Mutating a minibinder against a cyanobacterial SRPBCC family protein

The target was an SRPBCC family protein from Cyanophyceae: MLGTFQSSHLRIEVPATADQLREYLTQPAQLRQWLWPLQIQTTGDRLQVGDTFSSEFLWLKLEHRVELLTAERLVLVLRQAIEGWQEWSWGEGWVQSCIEGVTPLPLELGQTFLLWRLKSVLSETVAS

The starting minibinder was: QGIYDQYEEWVEDNGLDPSLIKTNLRKFKKWRKAEHGLEVDDDDSDEYKVLDAEKDGPLDKAAFGFQAAIAAGPAAFLAYARAWLASQ

All structures and outcomes described here were computed with a structural model and remain unverified by experiment.

1. The first variant carried Q67V/I70L, in the binder's third helix. In the starting design, the initial baseline, both residues touched target Phe113, and Ile70 also met target Pro37 and Phe57. As far as predicted binding went, the pair was detrimental, and it was dropped. The variant could not be placed reliably on the target, so its contacts offered no explanation.

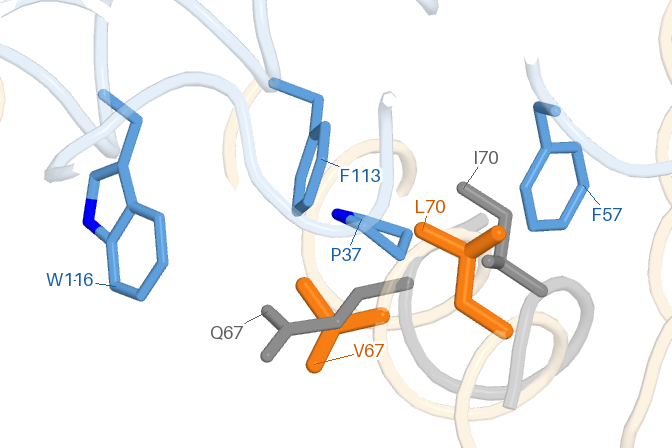
Q67V/I70L beside target Pro37, Phe57, Phe113 and Trp116, with old side chains in gray, new ones in orange and target residues in blue. Dashes in these pictures mark polar contacts in a single prediction; the discussion ignores those that don't recur across predictions.

2. D52L replaced a binder loop aspartate that only grazed target Trp116. The model suggested that it loosened binding relative to the baseline, which was kept. No dependable binding geometry emerged, leaving the cause open.

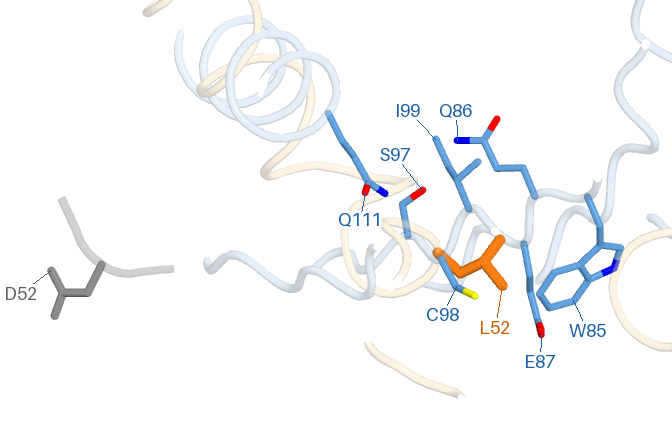
D52L laid onto the earlier design's pose, with target residues including Trp85, Glu87, Cys98 and Gln111.

3. K22M/L25V altered the second helix. Binder Lys22 had formed a salt bridge with target Glu87 while lying near the like-charged target Arg73, and binder Leu25 had rested on target Trp85. The variant was predicted to perform like the baseline and was not adopted. Met22 reached target Leu68 and Val75, while Val25 made no lasting contact, so gains and losses may have cancelled.

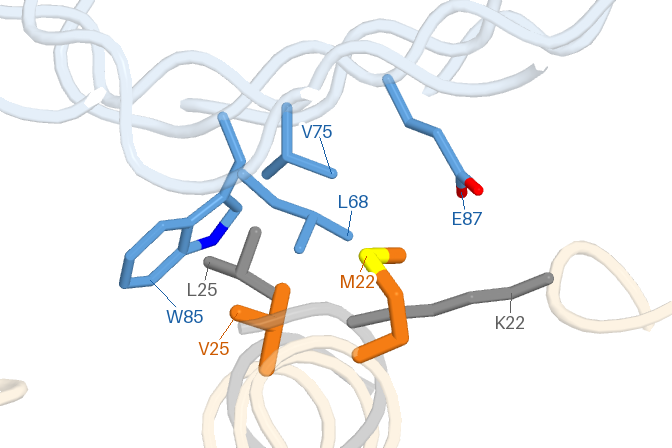
K22M/L25V, with the old binder laid onto the new pose, beside target Leu68, Val75, Trp85 and Glu87.

4. D52E lengthened the loop aspartate near target Trp116 while preserving its charge. In the model it rendered the binder less sticky, and it was discarded. Again there was no reliable placement. Since both leucine and glutamate fared worse, Asp52 may have helped to shape the binder's own loop.

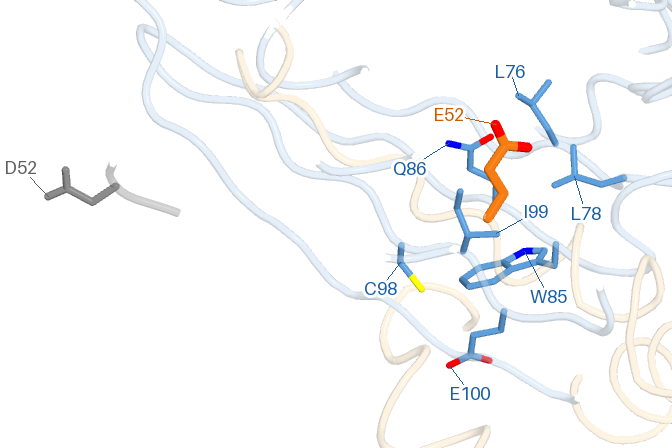
D52E laid onto the earlier design's pose, with target residues including Leu76, Trp85, Cys98 and Glu100.

5. L25V/L78M changed two binder leucines, which lay against target Trp85 and Trp59 respectively. For predicted binding the combination was detrimental, and the baseline stood. The complex was too uncertain to interpret. Val25 had been tolerated alongside Met22, which cast suspicion on Met78 without isolating it.

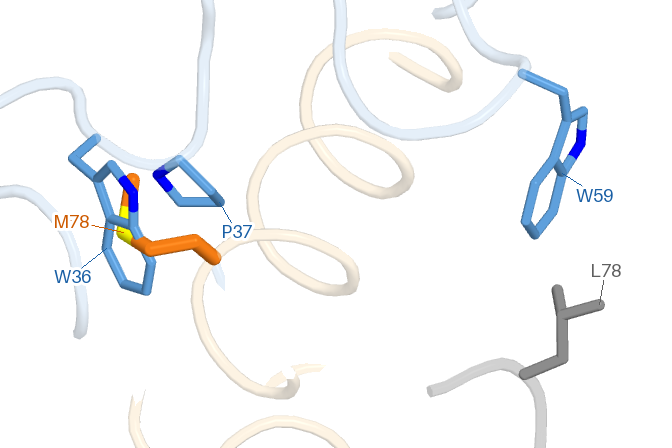
L78M laid onto the earlier design's pose, near target Trp36, Pro37 and Trp59.

6. L25W put tryptophan in place of the second-helix leucine that touched target Trp85. The modeled complex suggested much tighter binding, and this variant became the baseline. Trp25 kept that contact and added target Phe5, Gly84, Glu100 and Gly101, while binder Glu8 gained a salt bridge to target Arg79. The broad indole ring probably covered a stretch of strand surface that leucine could not span.

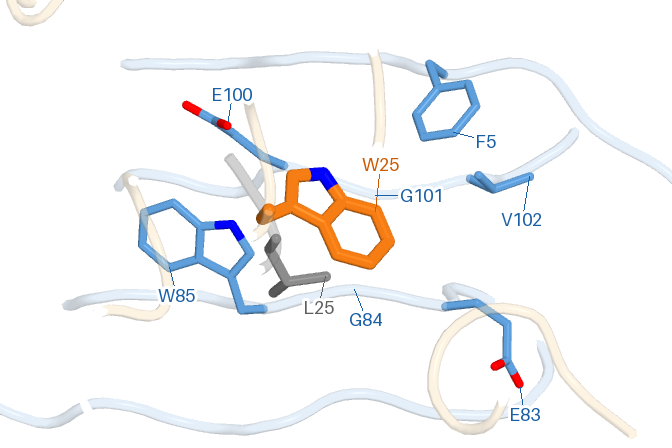
L25W among target Phe5, Gly84, Trp85, Glu100 and Gly101.

7. Y48T/I70Y came next. Binder Tyr48, in a loop, had lain across target His9, Leu10, Arg11, Gln96, Ser97 and Cys98, and binder Ile70 against target Trp36, Pro37 and Phe57. The variant was computed to underperform the baseline and was set aside. Thr48 lost target Ser97 and Cys98, while Tyr70 left Phe57 for target Phe113, Trp116 and a hydrogen bond to Arg117. The new contacts apparently did not repay the lost packing.

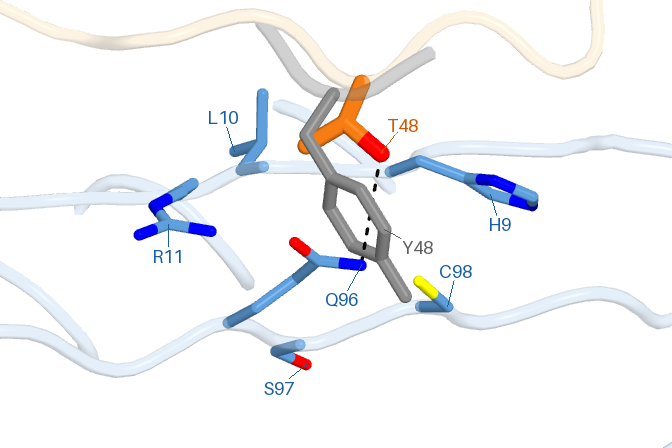
Y48T against target His9 to Arg11 and Gln96 to Cys98.

8. In I3Y/I21W/A53S, the original Ile3 had touched target Glu83, Ile21 target Glu67 and Trp85, and Ala53 target Ile12 and Lys119. The mutations left the binder far less sticky in the model, and none was kept. Tyr3 added target Phe5 and Val102, Trp21 traded Glu67 for target Val75 and Glu87, and Ser53 scarcely reached the target. Bulk at position 21 or polarity at 53 could have been responsible.

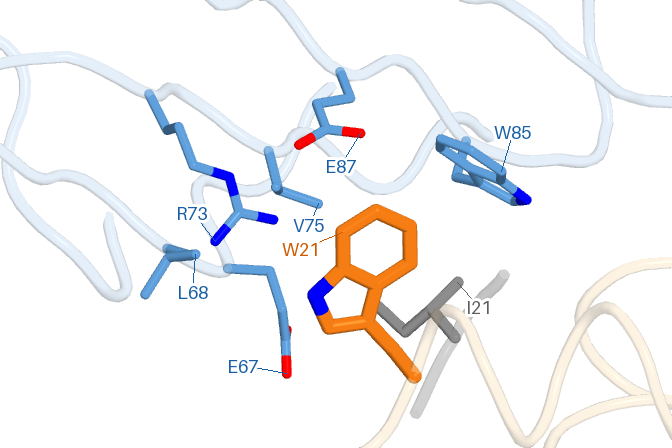
I21W near target Glu67, Val75, Trp85 and Glu87.

9. D60I/I70L changed the third helix, where binder Asp60 had hydrogen-bonded to target Trp116 and Ile70 had met target Trp36, Pro37 and Phe57. In terms of predicted binding the pair was beneficial, and both mutations entered the baseline. Ile60 leaned on Trp116, Leu70 retained only Phe57, and binder Phe64 gained target Phe113. A nonpolar neighbor may have suited the target's tryptophan better than a charged one, though neither mutation was tested alone.

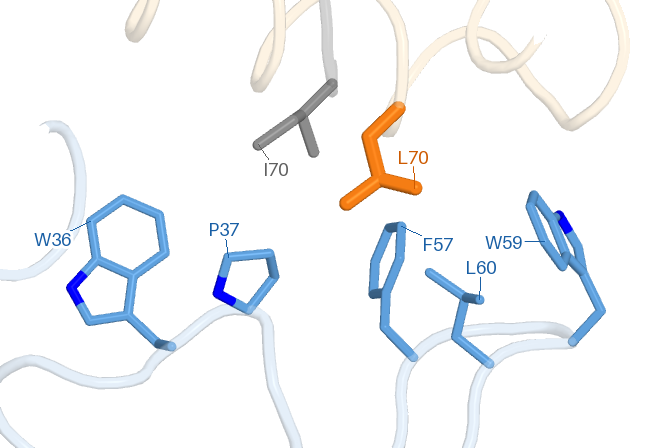
I70L beside target Trp36, Pro37, Phe57, Trp59 and Leu60.

10. Q67M/L70I replaced the glutamine touching target Phe113 and returned the leucine touching target Phe57 to isoleucine. The model indicated tighter binding, and the pair was carried forward. Met67 bridged both phenylalanines, while Ile70 contacted target Phe57, Trp59 and Leu60, with a backbone hydrogen bond to Trp59. Flexible, nonpolar methionine plausibly fitted this aromatic patch, but the credit could not be divided.

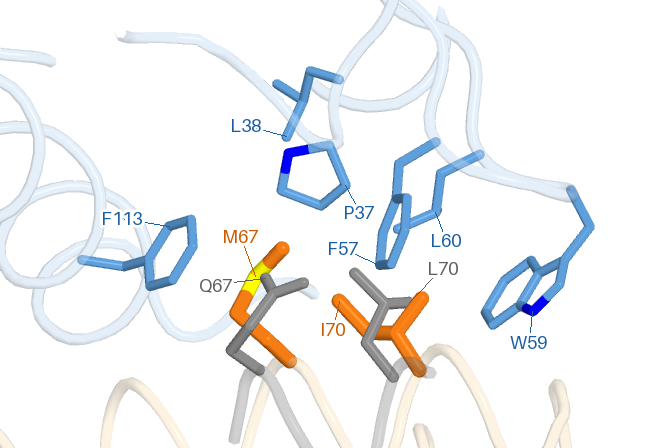
Q67M/L70I among target Pro37, Phe57, Trp59, Leu60 and Phe113.

11. S45V/Y48E altered the binder loop in which Ser45 brushed target His9 and Tyr48 spanned two target strands. The variant was predicted to fall far short of the baseline and was rejected. Val45 had no stable contact, and Glu48 kept only target Arg11 and Gln96. Its salt bridge to Arg11 seemed a poor substitute for the ring's broad packing.

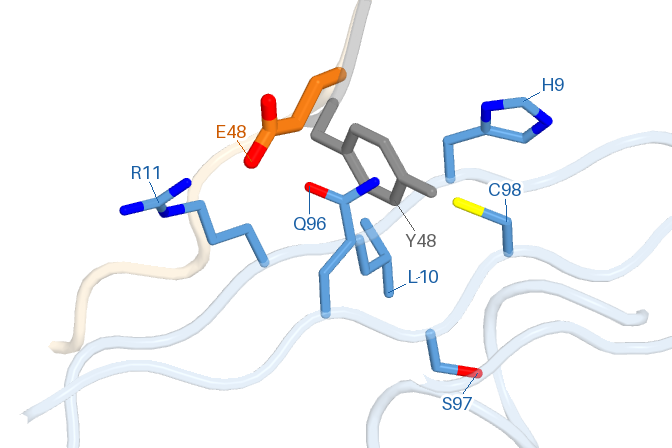
Y48E beside target His9 to Arg11 and Gln96 to Cys98.

12. D5E extended the first-helix aspartate that formed a salt bridge with target Arg79. As far as modeled binding went it was neutral, so Asp5 stayed. Glu5 preserved the bridge and added packing, but binder Glu8 lost its own bridge to the same arginine, perhaps making an even trade.

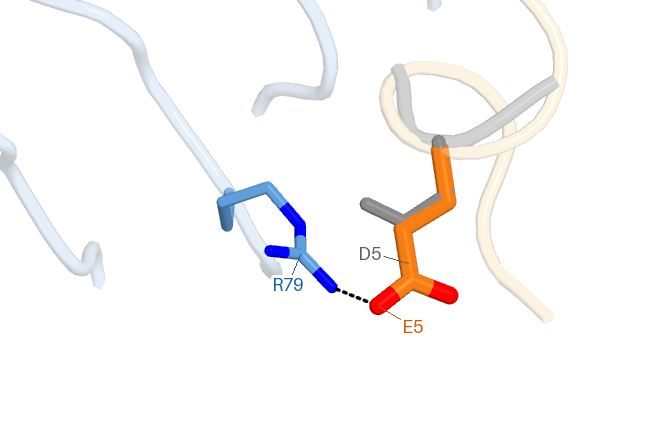
D5E next to target Arg79.

13. G2N/R32F/Y48Q changed binder Gly2, which skimmed target Glu83, Arg32, which lay on target Phe5, and the strand-spanning Tyr48. The modeled complex pointed to much looser binding, and the baseline was retained. Asn2 settled against Glu83 and Phe32 kept Phe5. Gln48 hydrogen-bonded to target Gln96 but gave up target His9, Leu10, Ser97 and Cys98, making the missing tyrosine the likeliest cause.

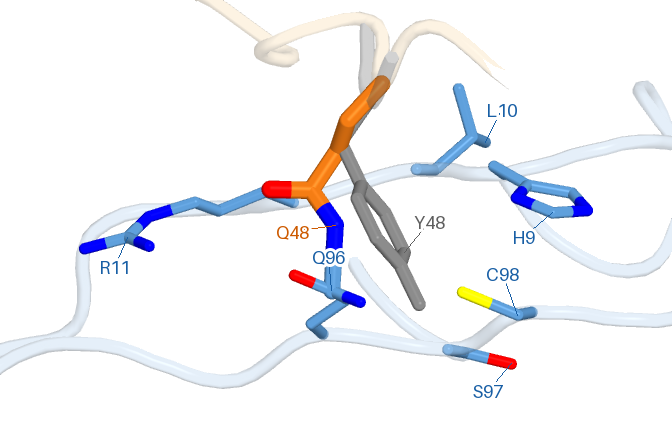
Y48Q facing target His9 to Arg11 and Gln96 to Cys98.

14. W25M/F66Y replaced the tryptophan covering the patch around target Trp85 and the third-helix phenylalanine touching target Leu105, Pro106 and Leu109. By prediction the variant greatly underperformed the baseline, and it was dropped. Met25 reached only Trp85, as leucine had, and Tyr66 exchanged Leu105 for target Gly110. This fitted a need for a large ring at position 25, although Tyr66 may have contributed.

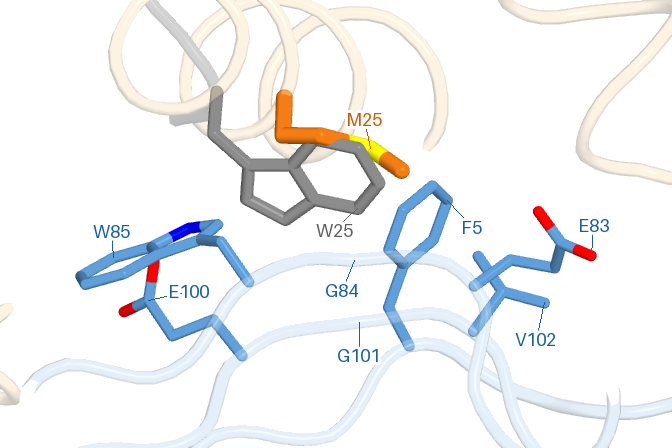
W25M among target Phe5, Gly84, Trp85, Glu100 and Gly101.

15. A63L/I70L changed binder Ala63, which faced Leu109, Thr112 and Phe113 on the target helix, and binder Ile70, which met target Phe57, Trp59 and Leu60. The pair made the modeled binder less sticky and was not kept. Leu63 lost Thr112, and Leu70 held only Phe57. Leucine may have been too bulky between the helices, or poorly shaped for position 70.

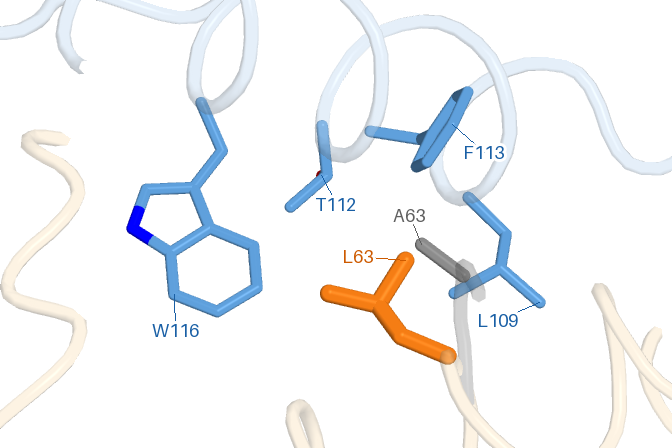
A63L against target Leu109, Thr112, Phe113 and Trp116.

16. K22M was tried alone, with binder Lys22 now resting on target Trp85. For predicted binding it was strongly detrimental, and lysine remained. Met22 touched target Trp85 and Glu87, but binder Ile21 lost Trp85, and binder Ile3 and Tyr4 lost backbone hydrogen bonds to target Glu83. The first two helices may have shifted. The mutation had been tolerated beside Val25, so its effect probably depended on its neighbors.

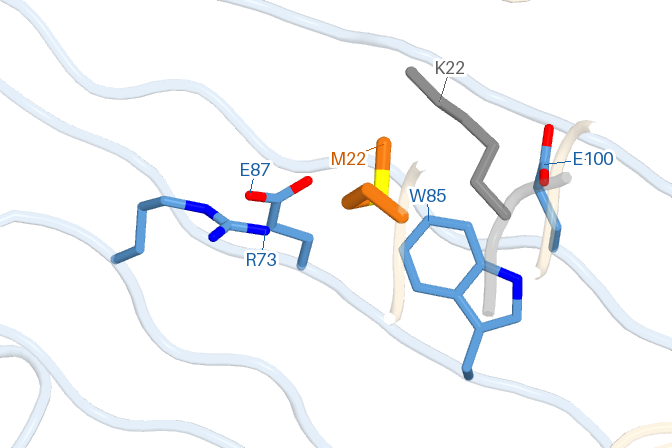
K22M near target Arg73, Trp85, Glu87 and Glu100.

17. Y48S/F66S put serines in place of binder Tyr48, on the target strands, and Phe66, on target Leu105, Pro106 and Leu109. The model suggested looser binding, leaving the baseline unchanged. Ser48 hydrogen-bonded to target Gln96 but lost Arg11, Ser97 and Cys98, while Ser66 only grazed Leu109. Serine was presumably too small to stand in for these rings.

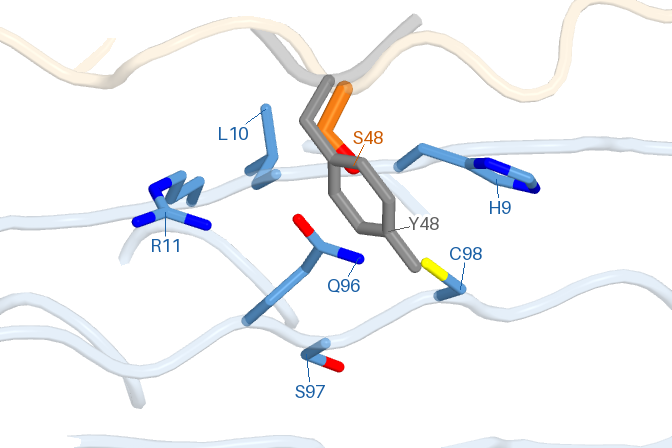
Y48S beside target His9 to Arg11 and Gln96 to Cys98.

18. R32Y/S45N/F77A changed binder Arg32, on target Phe5, Ser45, near target His9, and the fourth-helix Phe77, on target Trp59, Pro104 and Leu105. The variant was predicted to outperform the baseline and replaced it. Tyr32 and Asn45 kept their predecessors' partners, and Ala77 retained only Trp59. Binder Val50, Ala62 and Leu78 gained target Arg11, Leu109 and Pro104 respectively. Aromatic packing at position 32 or closer seating of the fourth helix might have helped, but no mutation was isolated.

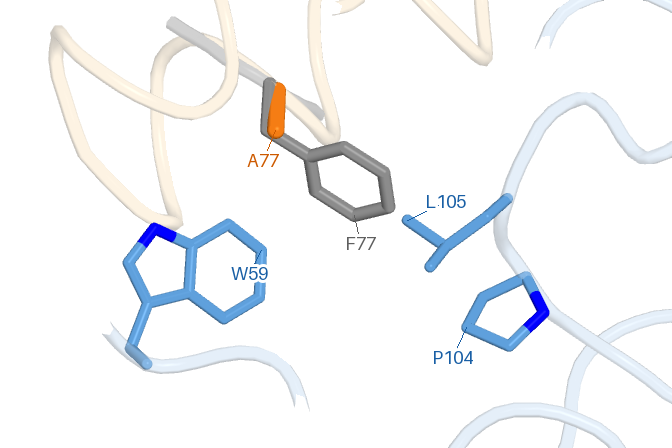
F77A beside target Trp59, Pro104 and Leu105.

19. I3Y replaced the first-helix isoleucine that touched target Val102 and made a backbone hydrogen bond to target Glu83. It left the modeled binder no more or less sticky, so Ile3 stayed. Tyr3 kept both interactions and added packing against target Phe5 and Glu83, apparently to little effect. This suggested that the decline in variant 8 involved its other mutations.

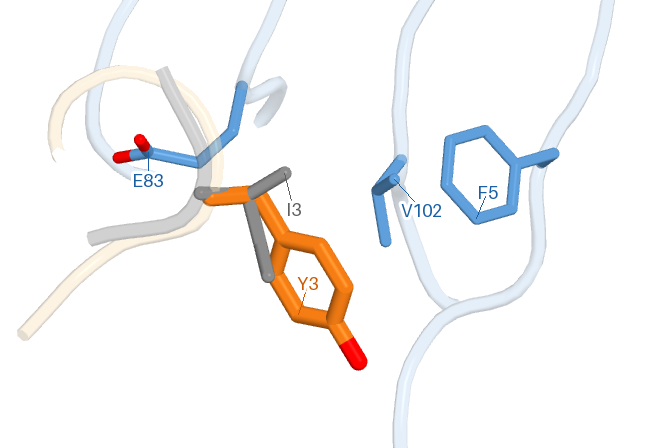
I3Y near target Phe5, Glu83 and Val102.

The best design overall was variant 18, which carried L25W/R32Y/S45N/D60I/Q67M/F77A. Its interface was modeled with confidence, and it was predicted to bind far better than the start.

Its sequence was: QGIYDQYEEWVEDNGLDPSLIKTNWRKFKKWYKAEHGLEVDDDDNDEYKVLDAEKDGPLIKAAFGFMAAIAAGPAAALAYARAWLASQ

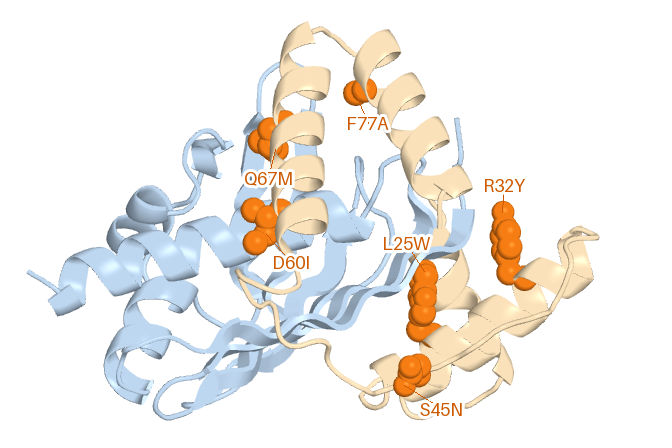
The whole final complex, with the target in pale blue, the binder in pale orange and side chains that differ from the start as orange spheres.

On the target's strands, the predictions favored large aromatic side chains: tryptophan at binder position 25, over target Phe5, Trp85 and Glu100, and tyrosine at 48, across the strands bearing target Leu10 and Ser97. Trp25 was the only gain traced to a single mutation. Every variant lacking Tyr48 fared worse, though each also carried other changes. Nearby, the best design retained backbone hydrogen bonds from binder Lys49 and Leu51 to the target's His9 to Arg11 strand, and acidic residues at 5 and 8 facing target Arg79.

Along the target helix and neighboring aromatic patch, the predictions favored a nonpolar face: Ile60 on target Trp116, a small Ala63 against the helix, Phe66 on target Pro106 and Leu109, and Met67 and Ile70 around target Phe57. These preferences, like those for binder Tyr32 and Ala77, came from combined mutations and were less certain. The predictions argued against replacing binder Asp52 with leucine or glutamate, placing methionine at 22 beside Trp25, and trading the ring of Tyr48 for a hydrogen bond or salt bridge.